# Designing a minibinder against a Pisolithus heterokaryon incompatibility domain

A site made of β-strands, helices and loops poses a mixed chemical problem. Exposed backbone groups need hydrogen-bond partners, aromatic and aliphatic side chains need nonpolar cover, and lysines and arginines must stay solvated or meet an opposite charge. The target here, a heterokaryon incompatibility domain-containing protein from Pisolithus, presented such a site to a 92-residue minibinder.

Target sequence: MKLLNVEAVLDQDKGITHARPEIITELDDQTTRYAILSHRWGAEVSYEEMIGLMKMEEHEREEIRQRQGYRKIIKSCEQAMKDGYKWLWNDTCCIDKRSSSELSEAINSIFRWYRNAQVCYTYLHDLDRPTLPPR

Starting binder: LSSYTFTIELDLEALGIDPDDVSSVDVEPIDSPDDLPLSAEASRDGNIVSIVIYLRDEDGNPADTTIRIKVFIDDGDDFDLNIVVLFEDALQ

Structure prediction before any mutation:
Amino acid sequence: MKLLNVEAVLDQDKGITHARPEIITELDDQTTRYAILSHRWGAEVSYEEMIGLMKMEEHEREEIRQRQGYRKIIKSCEQAMKDGYKWLWNDTCCIDKRSSSELSEAINSIFRWYRNAQVCYTYLHDLDRPTLPPR
Amino acid sequence: LSSYTFTIELDLEALGIDPDDVSSVDVEPIDSPDDLPLSAEASRDGNIVSIVIYLRDEDGNPADTTIRIKVFIDDGDDFDLNIVVLFEDALQ
């Protein structure tokens, strides 16, 4: 499975690009400790967009960085570092959907990938407004 | 006392779980620091597992902390998820 290198993603977001390994690495889900980001909200980031970010024009990169899907990836990477995980999976940017073999692997493996994950990060849109008890 | 209620929905098919294999769902709140009481309930309707979370806010808004829960899905092999709920204040 393809996994995001949490530290590399955060460094790229901060503009630290030299000497960094690729932000996505092929790893074995049965031997790797990783987190999953499962919740989708708003505009998502694809595999191609994620790997091509540093090659984009500044205005294109900034448009992607303002997407809720991108911000969720960044915040999830920050939480993963706090929790001691090096790797994060996300279905929109960790699957090259142009590859029929990768898409087939993902469809056949997605249950195992959730089961083998150490933690699943999800997001709330907002907390519900406080509900006072009936008087 | 103020209390906050919100719902997380999990799509069993998105998790790669056949809903017909699921016999039960449950949730256990993992204790946060002593200053943020938490309880949760799980239920299911077809493909959707709903987790209702109740927060007691003693002094303010719980948006400044992460919520940790463990969700149990009994699909014949016992499958559980450790879920960390992240607050979206920084996402706007």

All structures were computed, and each effect came from comparing predicted interfaces, with nothing measured. Every mutant was built on the incumbent, the best design at that point, and judged against it.

## The paired strand and nearby salt bridges

The first mutant, Asp78Ile with Val84Ala, was expected to be a much weaker binder. Loop residue Asp78 had made no stable contact, but Val84, in the binder's sixth strand, had packed against target Val119 and Tyr121 and formed backbone hydrogen bonds with Cys120 and Thr122. The mutant could not be placed reliably. Alanine may have left too little side chain to cover the paired strands, although the edits were not separated.

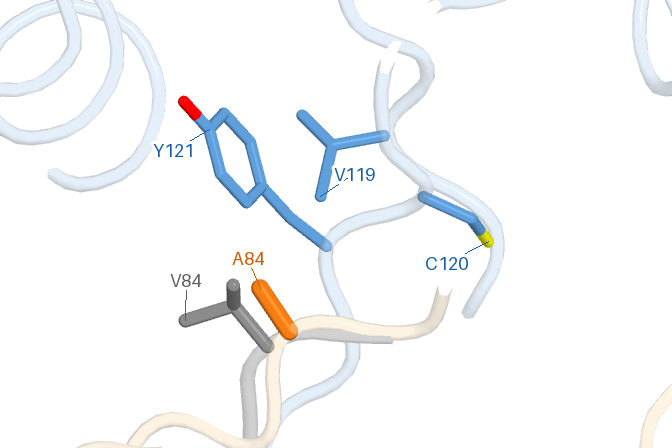
Val84Ala is shown near target Val119, Cys120 and Tyr121, with the old side chain gray, the new one orange and target residues blue. In every panel, a dashed line is a polar contact in that particular model; a bond that most other predictions lack is treated as absent in the text.

Val84Ile with Gln92Ala reduced predicted binding and left the pose uncertain. The binder's terminal Gln92 had only grazed target Arg71, so suspicion fell on position 84, where even an extra methylene might have fitted poorly.

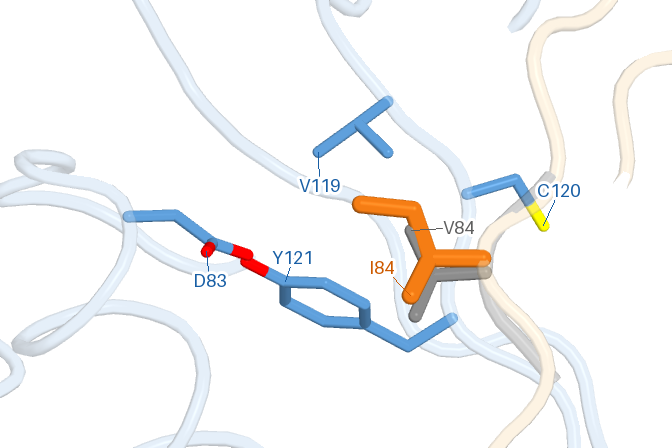
Val84Ile is shown with target Asp83, Val119, Cys120 and Tyr121.

Asn82Ile with Leu86Tyr came out far behind in the prediction, without a dependable pose. Both edits lay in the pairing strand. Asn82 had hydrogen-bonded to the backbone of target Gln118, which an isoleucine side chain cannot do. Leu86 had rested against target Gln79, Tyr121 and Tyr123, where a larger, polar-tipped ring may have been hard to accommodate.

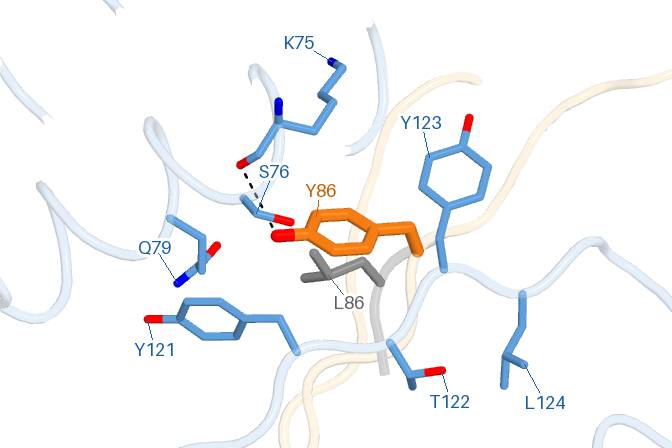
Leu86Tyr is shown among target residues including Gln79, Tyr121 and Tyr123.

The calculation disfavored Arg68Trp with Asp75Ser. Arg68, in the binder's fifth strand, had formed a salt bridge with target Asp83, and loop residue Asp75 another with target Arg115. Tryptophan lay against Asp83 and Val119, while serine found no lasting partner. The new packing apparently did not repay the lost charge pairs.

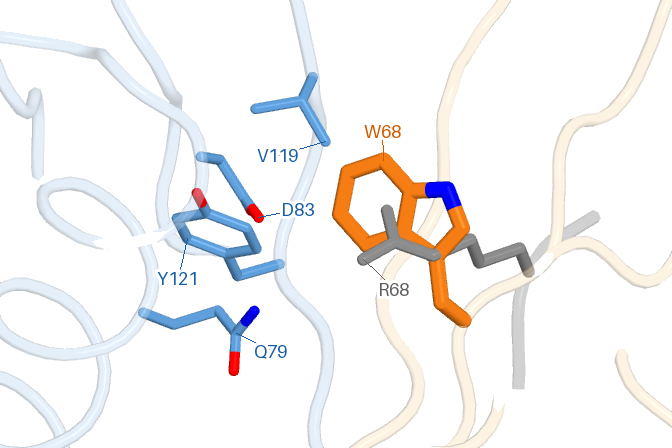
Arg68Trp is shown with target Gln79, Asp83, Val119 and Tyr121.

Arg68Met with Val84Ser was expected to reduce affinity sharply. No reliable complex emerged. Methionine could not replace the charge facing target Asp83, and serine put a small polar group where valine had covered Val119 and Tyr121. Either change could have contributed.

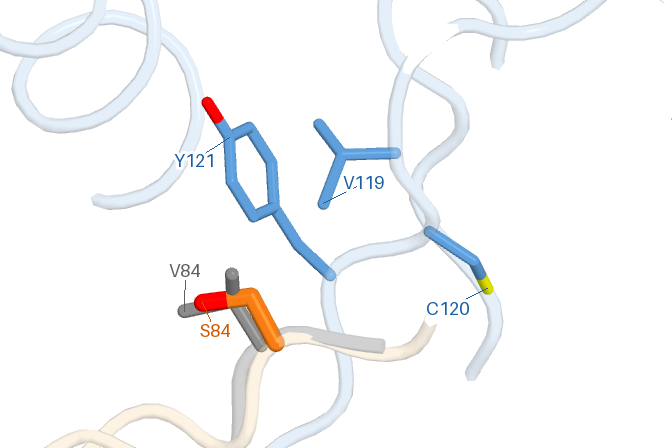
Val84Ser is shown beside target Val119, Cys120 and Tyr121.

## The rim and the end of the strand

Predicted binding fell with Thr5Gln and Asp77Glu, and the pose became uncertain. Thr5, in the binder's first strand, had no persistent contact, and loop residue Asp77 only brushed target Arg115. These sparse contacts did not explain the loss.

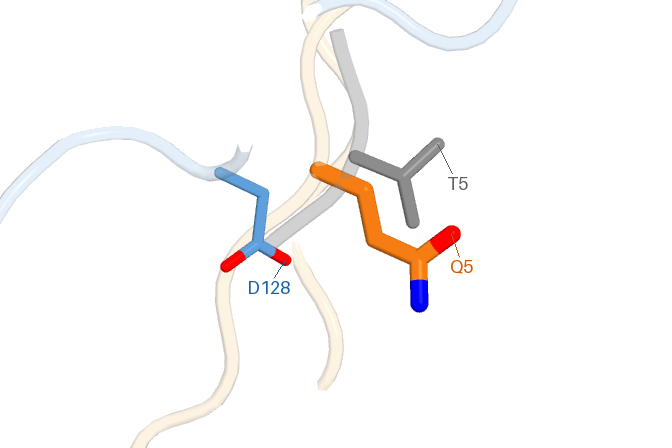
Thr5Gln is shown near target Asp128, with the mutant laid onto the earlier design's pose.

Leu15Met with Glu88Asp also came out behind in the prediction. Both sat in binder loops. Leu15 had lightly touched target Phe111 and Tyr114, while Glu88 had packed against Leu124 and His125 and hydrogen-bonded to the His125 backbone. The shorter aspartate might have missed that bond, but the mutant gave no trustworthy pose in which to check.

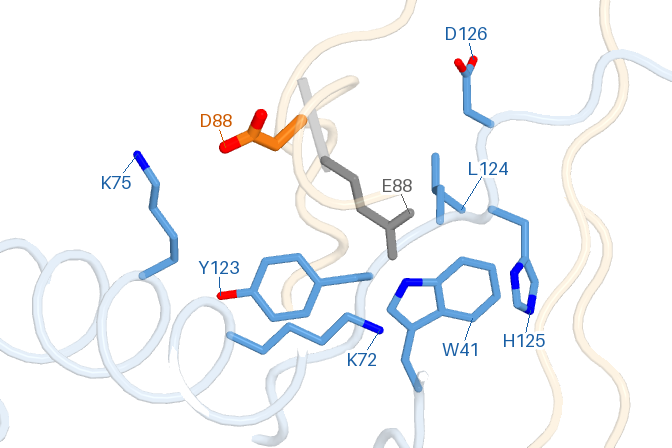
Glu88Asp is shown among target residues including Lys75, Leu124 and His125.

Asp75Ser with Leu86Arg was strongly disfavored by the calculation and could not be positioned with confidence. Serine gave up the salt bridge to target Arg115. Arginine brought a long, charged chain to leucine's place against target Tyr121 and Tyr123, near Lys75, which was probably a poor match.

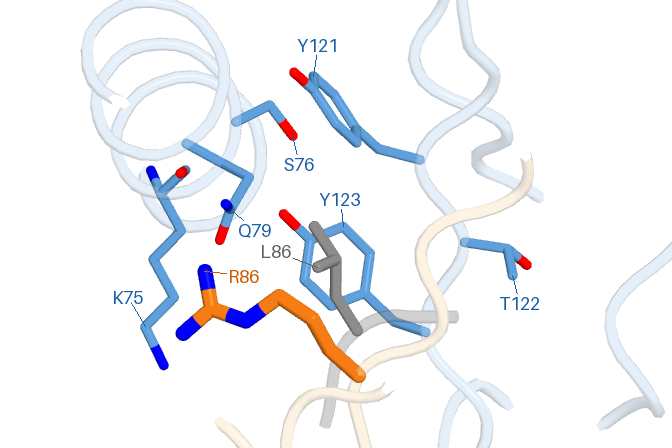
Leu86Arg is shown with target residues including Lys75, Gln79, Tyr121 and Tyr123.

Leu86Val alone was expected to give a weaker binder. It too lacked a reliable pose. Valine is nonpolar and suits strands, so the result suggested that leucine's reach and shape mattered against target Gln79 and the two tyrosines.

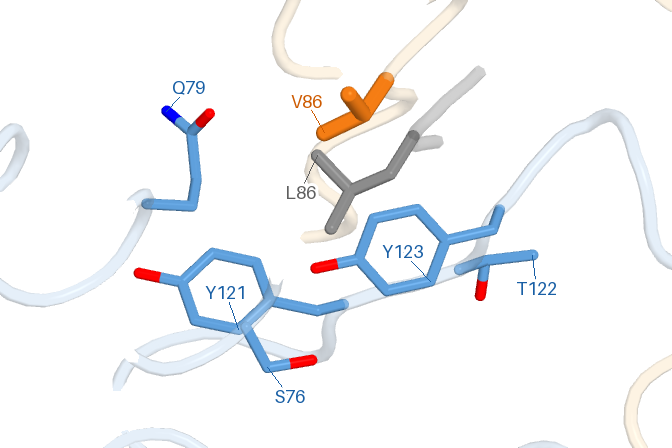
Leu86Val is shown with target Ser76, Gln79, Tyr121, Thr122 and Tyr123.

Val85Ile with Glu88Lys lowered predicted binding and left the complex ill-defined. Strand residue Val85 had packed against target Leu124, and isoleucine added bulk there. Lysine reversed the charge beside target His125 and may have lost the glutamate's hydrogen bond. The starting design remained the incumbent.

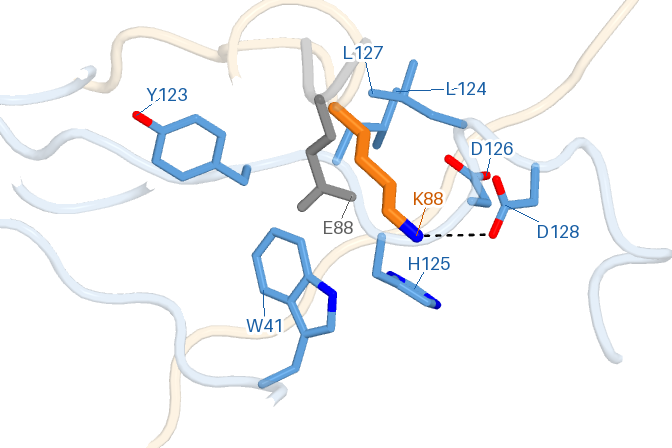
Glu88Lys is shown near target residues including Leu124, His125 and Asp126.

## The helical face and the binder's flanks

Phe79Leu was expected to enhance affinity and became the incumbent. At the start of the binder's sixth strand, leucine kept phenylalanine's contacts with target Phe111 and Arg115. Elsewhere, binder Ile8 gained packing against target Thr122 and binder Asp77 against Phe111, while Asp75 lost its salt bridge. The smaller side chain may have let the surfaces settle together more closely.

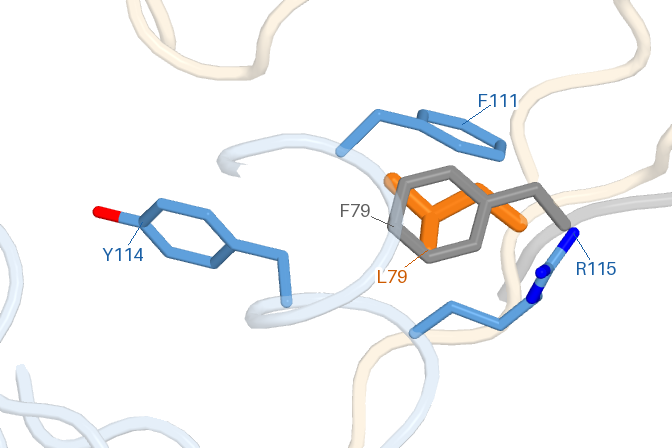
Phe79Leu is shown against target Phe111, Tyr114 and Arg115.

Predicted binding was essentially unchanged by Tyr4Gly with Leu91Met, and the pair was not retained. Glycine gave up the first strand's contact with target Leu132. In the binder's tail, methionine kept leucine's packing and backbone hydrogen bond with target Arg71 but exchanged Lys72 and Tyr123 for Lys75. Both edits may have been tolerated, or their effects may have cancelled.

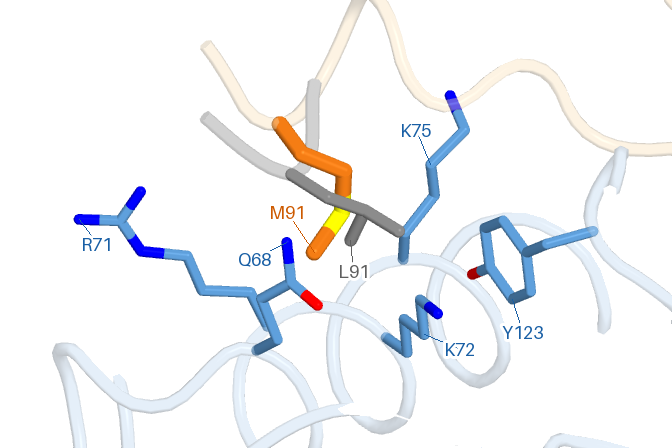
Leu91Met is shown with target Gln68, Arg71, Lys72, Lys75 and Tyr123.

Gly16Asp was expected to make a far weaker binder. The loop glycine had just touched target Ile110 and Phe111, whereas aspartate made no consistent contact. The pose shifted, parting binder Ile8 from target Thr122 and binder Leu81 from target Tyr114. The loop may have needed glycine's backbone freedom, or a charge may have been unwelcome near this nonpolar patch.

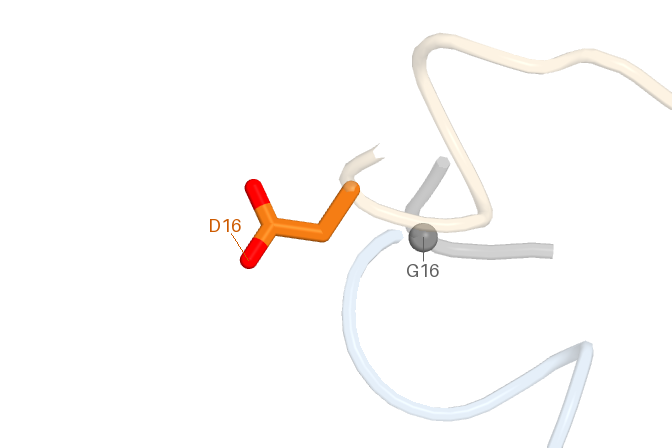
Gly16Asp is shown with the old binder laid onto the new pose and no target residue close enough to draw.

The calculation favored Ala14Asp with Leu15Met, and both were carried forward. In that same loop, aspartate skimmed target Ile110 and Tyr114 as alanine had, and methionine packed against Tyr114 as leucine had. The contacts therefore did not account for the gain or assign it to either edit.

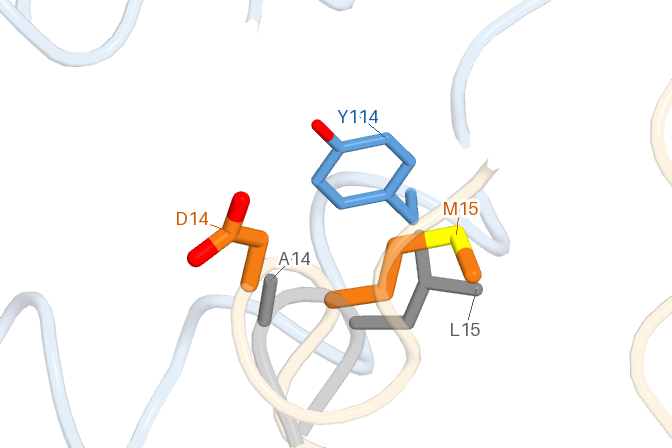
Leu15Met and Ala14Asp are shown beside target Tyr114.

## The strand's exit and the C-terminal tail

Leu86Phe with Leu91Asn reduced predicted binding. Phenylalanine preserved the strand pairing and added target Lys75 and Tyr121 to leucine's partners in this incumbent, Gln79 and Tyr123. Asparagine, however, lost the tail's packing against target Arg71, Lys72 and Tyr123. Binder Asn82 and Val85 gained contacts, while Ile8, Leu79 and Val84 lost some. The ring may have nudged the strand, or the polar residue may have released the tail.

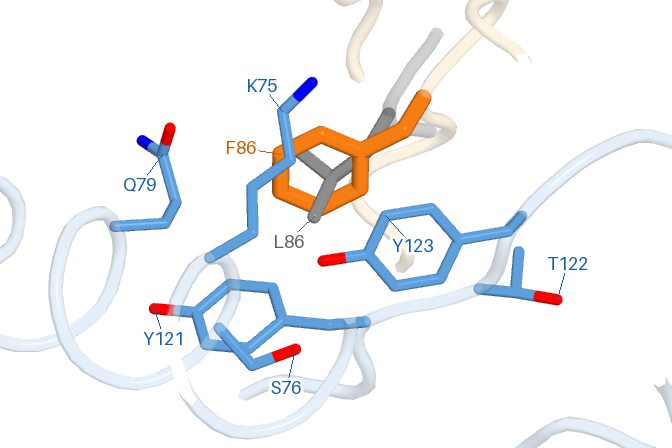
Leu86Phe is shown among target residues including Lys75, Gln79, Tyr121 and Tyr123.

Asn61Gln with Glu88Asp came out ahead in the prediction and became the incumbent. Loop position 61 barely reached target Arg135 with either amide. Glu88 by now only grazed target His125, whereas Asp88 packed against Lys75, a plausible charge match. Binder Ile73 gained target Phe111, and Asp77 left Phe111 for a salt bridge with Arg115, while Arg68 lost its bridge to target Asp83. Leu15Met and Glu88Asp, disfavored together in the starting design, were now both present, suggesting that their effects depended on the other edits.

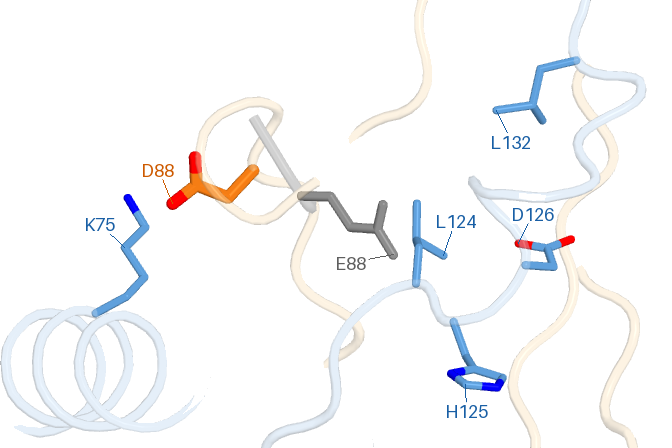
Glu88Asp is shown with target Lys75, Leu124, His125, Asp126 and Leu132.

Asp78Asn with Leu91Lys was expected to reduce affinity and was discarded. Position 78 remained marginal, but lysine abandoned leucine's site at target Arg71, Lys72 and Tyr123 and only brushed Asp128, possibly repelled by the basic residues. The pose shifted, restoring binder Arg68's salt bridge but breaking the Ile73 contact with target Phe111 and the Asp77 bridge to Arg115.

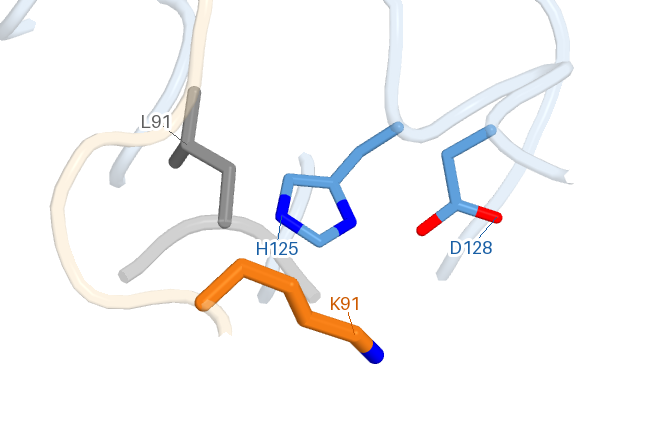
Leu91Lys is shown near target His125 and Asp128, with the old binder laid onto the new pose.

## What the target wants from a binder

The best design carried Ala14Asp, Leu15Met, Asn61Gln, Phe79Leu and Glu88Asp. Its interface was modelled with confidence, and it was expected to be a much stronger binder than the start.

Final binder: LSSYTFTIELDLEDMGIDPDDVSSVDVEPIDSPDDLPLSAEASRDGNIVSIVIYLRDEDGQPADTTIRIKVFIDDGDDLDLNIVVLFDDALQ

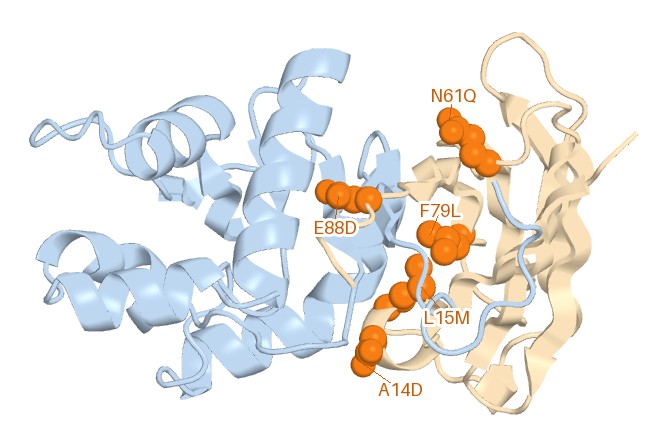
The final complex is shown with the target pale blue, the binder pale orange and the side chains that differ from the start as orange spheres.

The predictions favored a binder strand paired through positions 82, 84 and 86 with the backbone of target Cys120, Thr122 and Leu124. They preferred valine at 84 and leucine at 86. Every mutant altering either fell behind, although only Leu86Val was tested alone.

Around that strand, the favored design placed aliphatic side chains against the helix bearing target Phe111 and Tyr114, through binder Met15, Ile17, Ile73 and Leu79, with leucine preferred to phenylalanine at 79. Binder Phe6, Val85 and Phe87 covered target Leu124, and Leu91 rested against Arg71, Lys72 and Tyr123. Acidic loop residues met the basic rim: in the final model, binder Asp14 and Asp77 formed salt bridges with target Arg40 and Arg115, and Asp88 lay against Lys75.

The predictions argued against resizing the side chains at 84 and 86, against aspartate in place of Gly16 and, less certainly, against a polar or positively charged residue at 91.